# Fitting a Minibinder to the Surface of HPr

The site on the phosphocarrier protein HPr from Paenibacillaceae posed a problem of mixed chemistry. Exposed methionine, isoleucine and valine side chains lay beside histidine, arginine, hydroxyls and backbone groups. A binder had to cover the greasy surface while compensating any polar group that it deprived of water.

Target sequence: MLTKTFTIQNPTGLHARPATLFVQKATSFPCEVNVIKGTKKINGKSIMGLMTLGAKLGEQITLEITGEQAEQAMEELGKLLMSVHG

Starting 94-residue minibinder: SVVVTREAVVEGVRILREVVRETIRESDASEKEIRELREVAKELANKLRSMYEKIRDPRKLAIALAIIKALKHDGGLDVRTLRILLKILIRDLN

Predicted complex (target, then binder):
Amino acid sequence: MLTKTFTIQNPTGLHARPATLFVQKATSFPCEVNVIKGTKKINGKSIMGLMTLGAKLGEQITLEITGEQAEQAMEELGKLLMSVHG
Amino acid sequence: SVVVTREAVVEGVRILREVVRETIRESDASEKEIRELREVAKELANKLRSMYEKIRDPRKLAIALAIIKALKHDGGLDVRTLRILLKILIRDLN
């Protein structure tokens, strides 16, 4: 299990476009992907989960990634979370 | 408990249609891509109505309607990204 914490850089947070791109990328990996904000833990392959998490600019979220290709998944998903595009 | 009204579903479908229309209007997408988006949007609308009529999983239904409502104010989706979002949302509603 790999864990890493990211600070949201997108001015509008994890809204529809960045959330969709994240879910699409996460689904391309065979590993388990969980996204944590505070006490909330959601499936990173779920658009309903991710969009209800409500991650905003400057908030911290943690990725927990387990299984095959976890390192590659962490790198690629991390880039999406650090993106400043709205 | 979570209660979803018939009016909320009707309004959600109206908003979905509006979002799709605006996304197409602002796009340079192909006729094929536009048809695919319209088909997925119709599928989602039918799913939402069916979930309401069968009183199936009102919490998921409420979340889906909230996501659709948020799309009205969420600029920057293109035809392809919107289609992907709607397909994933349908999957999550199952």
């Amino acid at each position: 299990m790999l864990t890493k914490t990211f600070t949201i850089q997108n001015p509008t947070g994890l809204h529809a476009r960045p959330a969709t791109l994240f879910v699409q990328k996460a689904t391309s990996f065979p590993c388990e992907v969980n996204v944590i904000k505070g006490t909330k833990k959601i499936n990173g392959k779920s658009i309903m989960g991710l969009m209800t998490l409500g991650a905003k600019l400057g908030e911290q979220i943690t990725l927990e990634i387990t299984g095959e290709q976890a390192e590659q998944a962490m790198e690629e998903l991390g880039k999406l979370l650090m993106s400043v595009h709205g | 408990s979570v209660v979803v009204t018939r009016e909320a579903v009707v309004e959600g479908v109206r908003i979905l249609r509006e979002v799709v229309r605006e996304t197409i209007r602002e796009s340079d997408a192909s006729e094929k891509e536009i048809r695919e988006l319209r088909e997925v949007a119709k599928e989602l609308a039918n799913k939402l109505r069916s979930m309401y009529e069968k009183i199936r999983d009102p919490r998921k239904l409420a979340i889906a309607l909230a996501i659709i409502k948020a799309l009205k104010h969420d600029g920057g989706l293109d035809v392809r990204t919107l289609r992907i979002l709607l397909k994933i949302l349908i999957r999550d509603l199952n």

All structures and binding effects described here were predicted by computation, and none was measured. Each design was made from the current lead, initially the starting binder, and its mutations were carried forward only where stated.

## Design 1: p.Gly76Trp/p.Ile88Leu/p.Asp92Leu

In the binder, loop residue Gly76 grazed target Arg17. On helix 4, Ile88 lay against target Val23 and Ile47, while Asp92 hydrogen-bonded to target Ser46 and the backbone of Ile47 and Met48. Once mutated, the binder was predicted to bind far more loosely.

Trp76 found no steady partner, Leu88 kept the old contacts, and Leu92 merely touched target Met48. The lost aspartate hydrogen bonds were a likely cause, although the mutations were not separated.

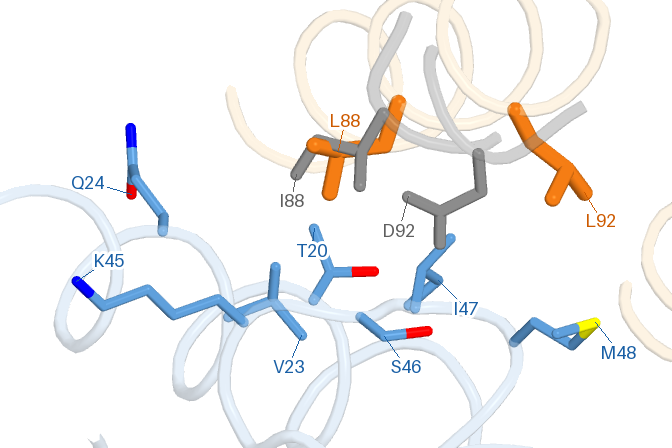
Mutations p.Ile88Leu/p.Asp92Leu near target Val23, Ser46, Ile47 and Met48, with old side chains gray, new ones orange and target residues blue. Only one of the repeated predictions is pictured each time, with dashes for its possible hydrogen bonds; the text counts only contacts that most of the models share.

## Design 2: p.Gly75Pro

Gly75, in the binder's loop, had no lasting contact with HPr. Predicted affinity after the mutation was about unchanged.

Pro75 rested on target Thr12, and its backbone hydrogen-bonded to His15. However, binder Leu77 left target Ala16 and Arg17, and binder Thr81 lost its hydrogen bond to Arg17. The gains and losses may have cancelled.

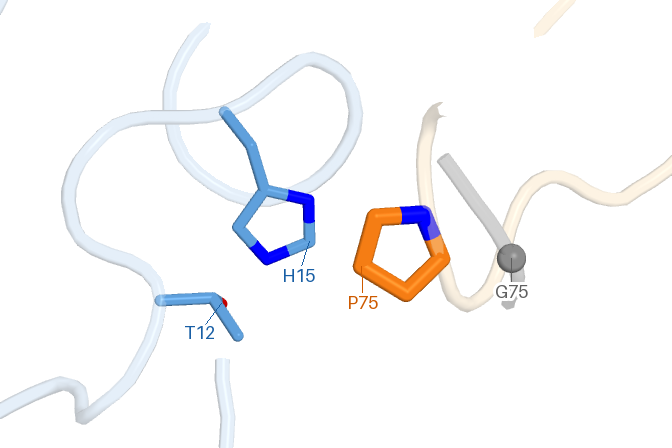
Mutation p.Gly75Pro beside target Thr12 and His15.

## Design 3: p.Leu89Met

Leu89, on binder helix 4, sat against target Ile47 and Met48. The methionine variant was dropped, as it bound worse in the model.

Met89 only brushed those residues, and binder Leu85 shifted from target Ala16 to Ile47. In this setting, a flexible chain probably filled the space less well than branched leucine.

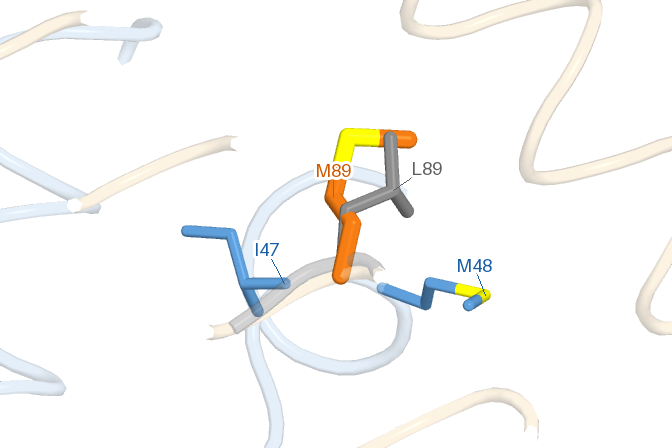
Mutation p.Leu89Met beside target Ile47 and Met48.

## Design 4: p.Ile63Glu/p.Leu89Met/p.Asp92Asn

Ile63, on binder helix 3, touched target Met48 and Thr52, while binder Leu89 and Asp92 engaged the target's Ser46 to Met48 segment. With these mutations, the binder was expected to bind less tightly.

Glu63 lost target Thr52, and Met89 made little contact. Asn92 still bonded to the backbone of target Ile47, but no longer to Ser46 or Met48. A neutral amide may substitute poorly for a carboxylate here, though any of the mutations could have contributed.

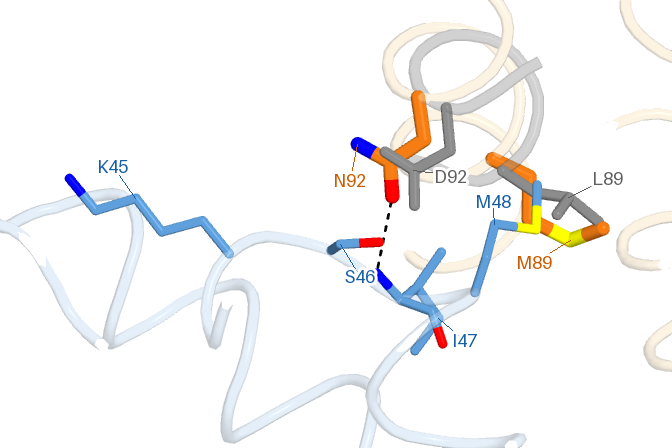
Mutations p.Leu89Met/p.Asp92Asn near target Lys45, Ser46, Ile47 and Met48.

## Design 5: p.Lys42Arg

Lys42, on binder helix 2, made no steady target contact. The change seemed to do little to predicted binding.

Arg42 found no partner either, as might be expected away from the interface. Binder Leu85 lost contact with target Ala16 at no apparent cost.

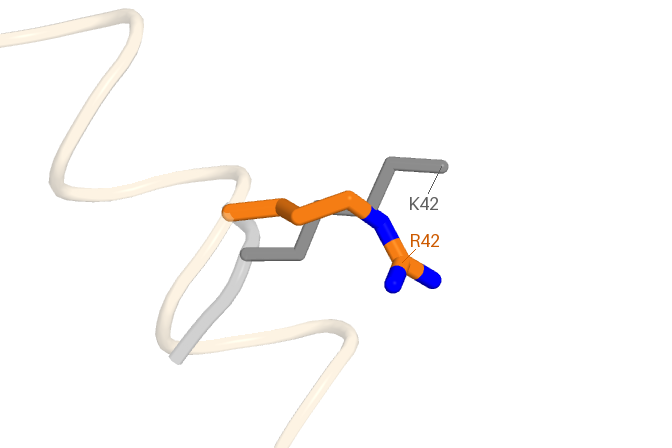
Mutation p.Lys42Arg, with no target residue near enough to draw.

## Design 6: p.Leu77Ile

The binder's loop residue Leu77 leaned on target Ala16 and Arg17. When isoleucine was introduced, the computed verdict was essentially no change.

Ile77 scarcely reached those residues, and binder Thr81 lost its hydrogen bond to target Arg17. These contacts therefore appeared dispensable.

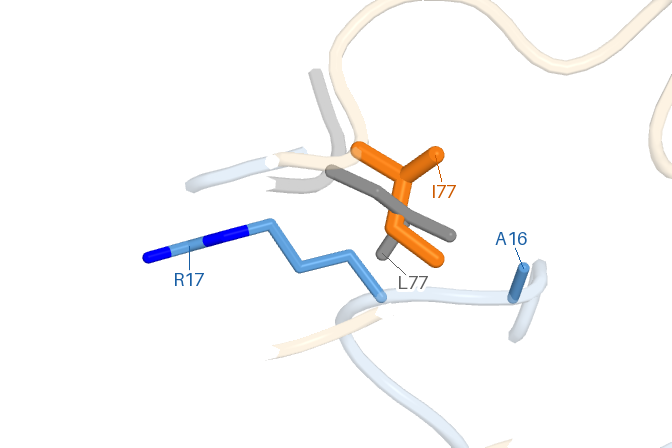
Mutation p.Leu77Ile beside target Ala16 and Arg17.

## Design 7: p.Leu89Glu

Binder Leu89 covered part of target Ile47 and Met48. Once glutamate replaced it, the binder was predicted to hold HPr far more loosely.

Glu89 hardly touched either residue, and binder Lys60 lost its contact with target Met48. Placing a charge against nonpolar side chains probably carried a desolvation cost that nothing repaid.

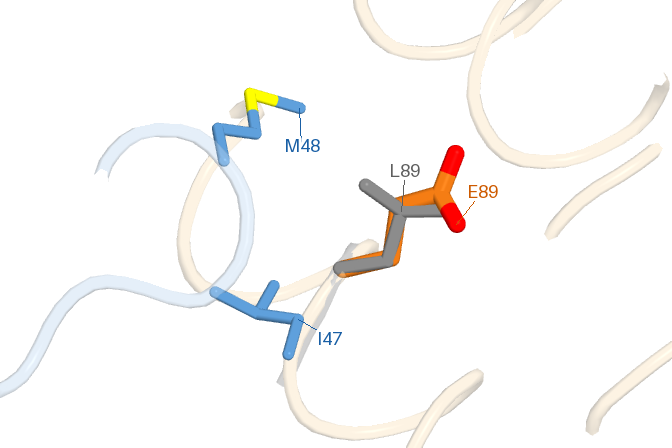
Mutation p.Leu89Glu beside target Ile47 and Met48.

## Design 8: p.Asp92His

Binder Asp92 hydrogen-bonded to target Ser46 and the backbone of Ile47 and Met48. Computed affinity after the mutation was greatly reduced.

His92 touched target Ser46 and Met48 without those bonds, and packing shifted elsewhere. Backbone NH groups at the start of a helix generally favor a compact, negative acceptor, which could explain why leucine, asparagine and histidine all appeared in poorer designs.

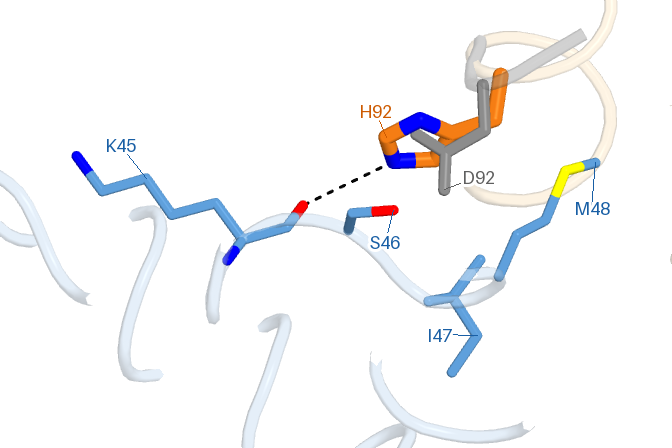
Mutation p.Asp92His near target Lys45, Ser46, Ile47 and Met48.

## Design 9: p.Thr81Ser

Thr81, on binder helix 4, hydrogen-bonded to target Arg17 and nestled against Thr20. The serine variant was discarded, with far worse predicted binding.

Ser81 lost the bond and only skimmed target Thr20, while binder Leu77 left target Ala16. Because Designs 2 and 6 had tolerated losing that bond, the packing supplied by threonine's methyl group was the likelier loss to matter.

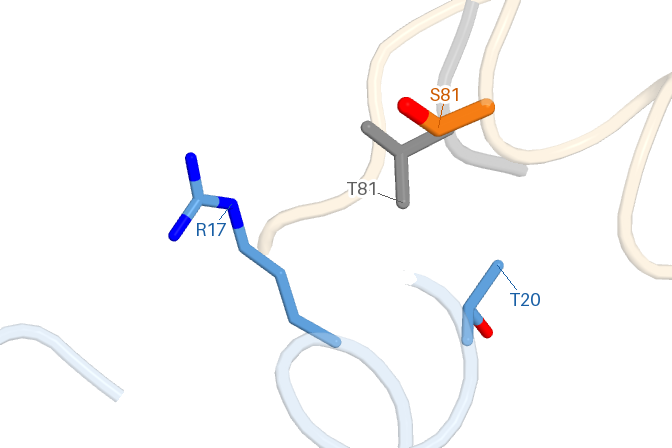
Mutation p.Thr81Ser beside target Arg17 and Thr20.

## Design 10: p.Asp74Leu/p.Leu89Phe/p.Leu93Met

Asp74, in the binder's loop, hydrogen-bonded to target His15 and the backbone of Ala16. On helix 4, Leu89 met target Ile47 and Met48, and Leu93 met Met48. With these mutations, the binder was expected to bind much less tightly.

Leu74 stayed in contact but lost the hydrogen bonds, Phe89 kept leucine's partners, and Met93 barely reached target Met48. The missing polar bonds offered a plausible explanation, although their effect was not isolated.

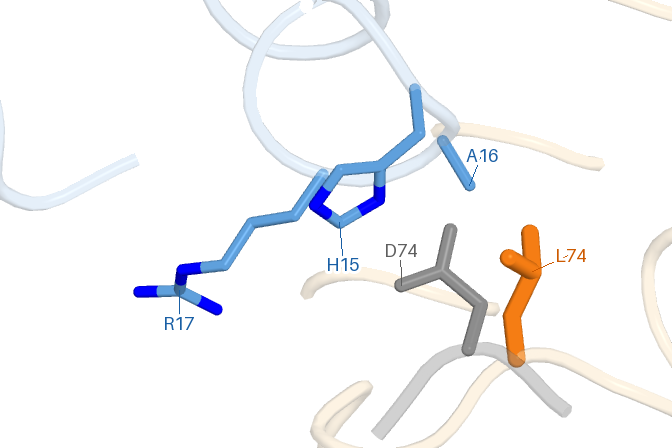
Mutation p.Asp74Leu near target His15, Ala16 and Arg17.

## Design 11: p.Ile67Arg/p.Gly76Ala/p.Asp78Glu

Ile67, on binder helix 3, lay against target Met48 and Met51. In the binder's loop, Gly76 grazed target Arg17 and Asp78 formed a salt bridge with it. The changes seemed to hurt predicted binding severely.

The binder could not be placed reliably, so its new contacts were unknown. A charged arginine among the target's methionines was one possible cause.

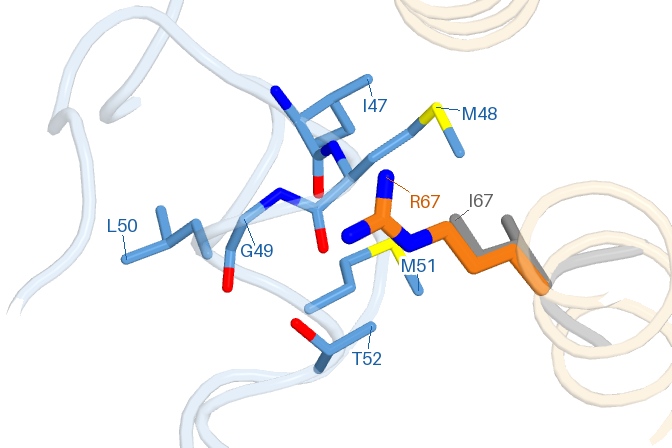
Mutation p.Ile67Arg, laid onto the earlier design's pose, near target Met48, Met51 and Thr52.

## Design 12: p.Lys60Val/p.Asp74Leu/p.Leu89Tyr

Lys60, on binder helix 3, touched target Met48. Binder Asp74 bonded to target His15 and Ala16, and binder Leu89 adjoined target Ile47 and Met48. When all three were replaced, the computed verdict was a large impairment.

No dependable arrangement emerged, so contacts could not explain the result. As in Design 10, removing the carboxylate at position 74 may have contributed.

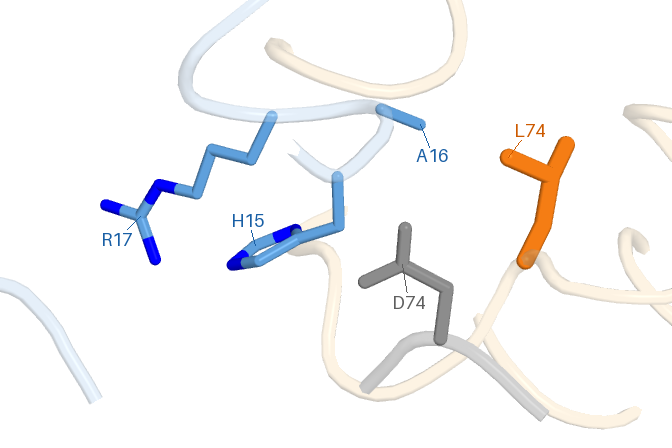
Mutation p.Asp74Leu with target His15, Ala16 and Arg17.

## Design 13: p.Ile63Thr/p.Gly75Pro/p.Leu89Met

In the binder, Ile63 contacted target Met48 and Thr52, Gly75 had no steady partner, and Leu89 contacted target Ile47 and Met48. Once these mutations were made, the binder was predicted to bind more tightly, and it became the current lead.

Thr63 retained target Met48, and Met89 retained Ile47. Pro75 settled against target Thr12 and His15, hydrogen-bonding to the latter through its backbone, with the same losses elsewhere as in Design 2. Alone, Pro75 had been neutral and Met89 unfavorable, while Thr63 was never tested singly. The gain thus belonged to the combination, and the contacts did not clearly explain it.

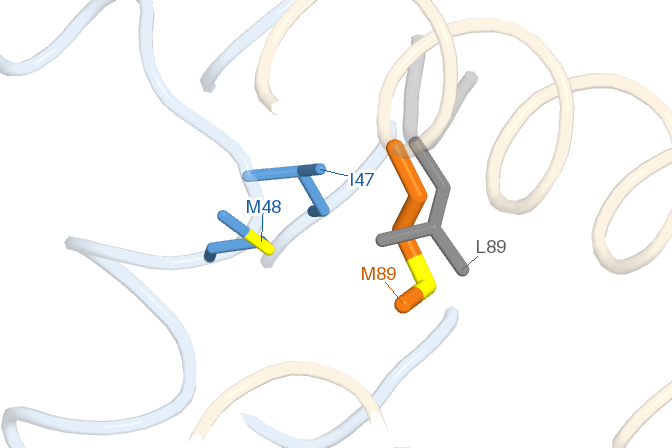
Mutation p.Leu89Met with target Ile47 and Met48.

## Design 14: p.Ile88Leu

In the current lead, Ile88 rested on target Val23 and Ile47. Predicted affinity after the mutation improved, and this design became the current lead.

Leu88 kept the same partners, while binder Lys60 and Met89 lost their packing against target Met48 and Ile47, respectively. Leucine's shape or stronger helical preference may have helped, since no new contact accounted for the gain. This also suggested that Leu88 had not been the liability in Design 1.

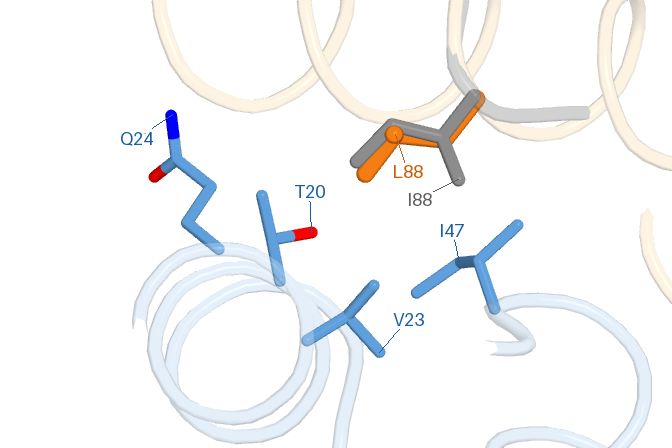
Mutation p.Ile88Leu near target Thr20, Val23, Gln24 and Ile47.

## Design 15: p.Ile67Phe/p.Leu85Met/p.Leu88Trp

Binder Ile67 now touched target Met48, Met51 and Thr52. On helix 4, Leu85 met target Ala16 and Ile47, and Leu88 met Val23 and Ile47. The variant was set aside, as its modelled binding was far worse.

Phe67 exchanged target Met48 and Thr52 for Ile47, Met85 lost Ile47, and Trp88 additionally reached target Thr27. Binder Met89 regained target Met48. The aromatic rings may have crowded the interface, although no single mutation could be blamed.

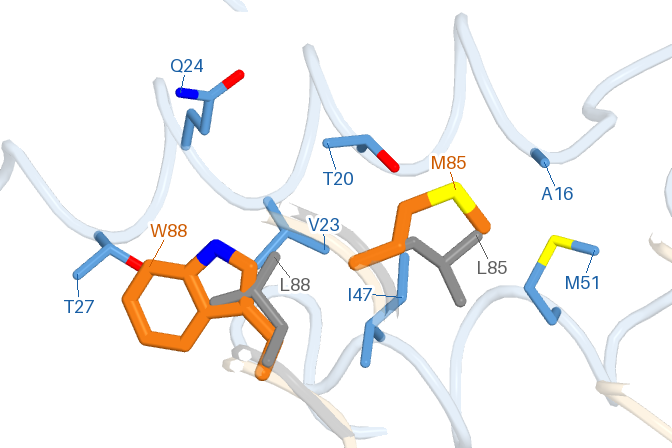
Mutations p.Leu85Met/p.Leu88Trp near target Ala16, Val23, Thr27 and Ile47.

## Design 16: p.Thr81Asp

In the current lead, Thr81 lay against target Arg17 without a hydrogen bond. With aspartate there, the binder was expected to bind less tightly.

Asp81 formed a salt bridge with target Arg17, and binder Leu77 returned to target Ala16 and Arg17, but binder Pro75 lost its backbone bond to target His15. The ion pair perhaps failed to repay the disturbed loop and, as with serine, the missing methyl group.

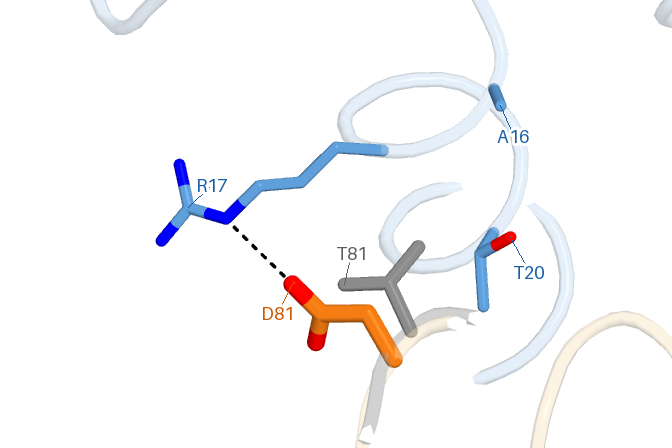
Mutation p.Thr81Asp near target Ala16, Arg17 and Thr20.

## What HPr wanted from a binder

Design 14, carrying p.Ile63Thr/p.Gly75Pro/p.Ile88Leu/p.Leu89Met, was the best overall and was predicted to bind far better than the starting binder.

Final sequence: SVVVTREAVVEGVRILREVVRETIRESDASEKEIRELREVAKELANKLRSMYEKIRDPRKLATALAIIKALKHDPGLDVRTLRILLKLMIRDLN

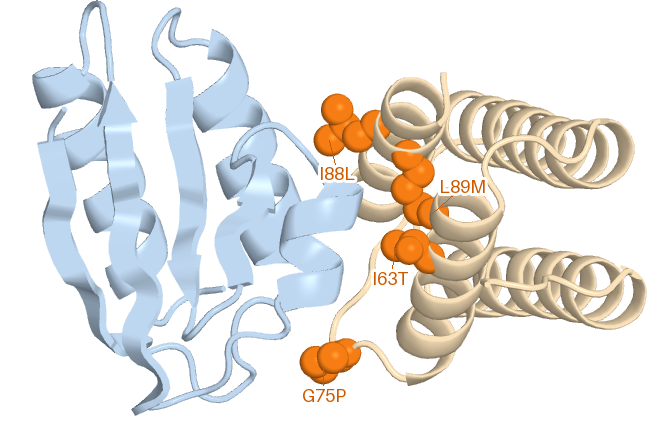
The final complex, with the target pale blue, the binder pale orange and side chains that differ from the start as orange spheres.

The predictions favored a nonpolar center flanked by aspartates. Binder Asp92 bonded to the target's Ser46 to Met48 segment, and Asp74, which was never changed alone, bonded to target His15 and Ala16. Between them, the binder's aliphatic Ile67, Ile84, Leu85, Leu88 and Leu93 covered the target's helices. Position 81 favored threonine over serine or aspartate, and position 88 favored leucine over isoleucine. Binder Thr63, Pro75 and Met89 were supported only as a set.

The predictions argued against replacing Asp92 or putting a negative charge at position 89. Less directly, they discouraged leucine at position 74, arginine at 67, and aromatic bulk at 67, 88 or 89.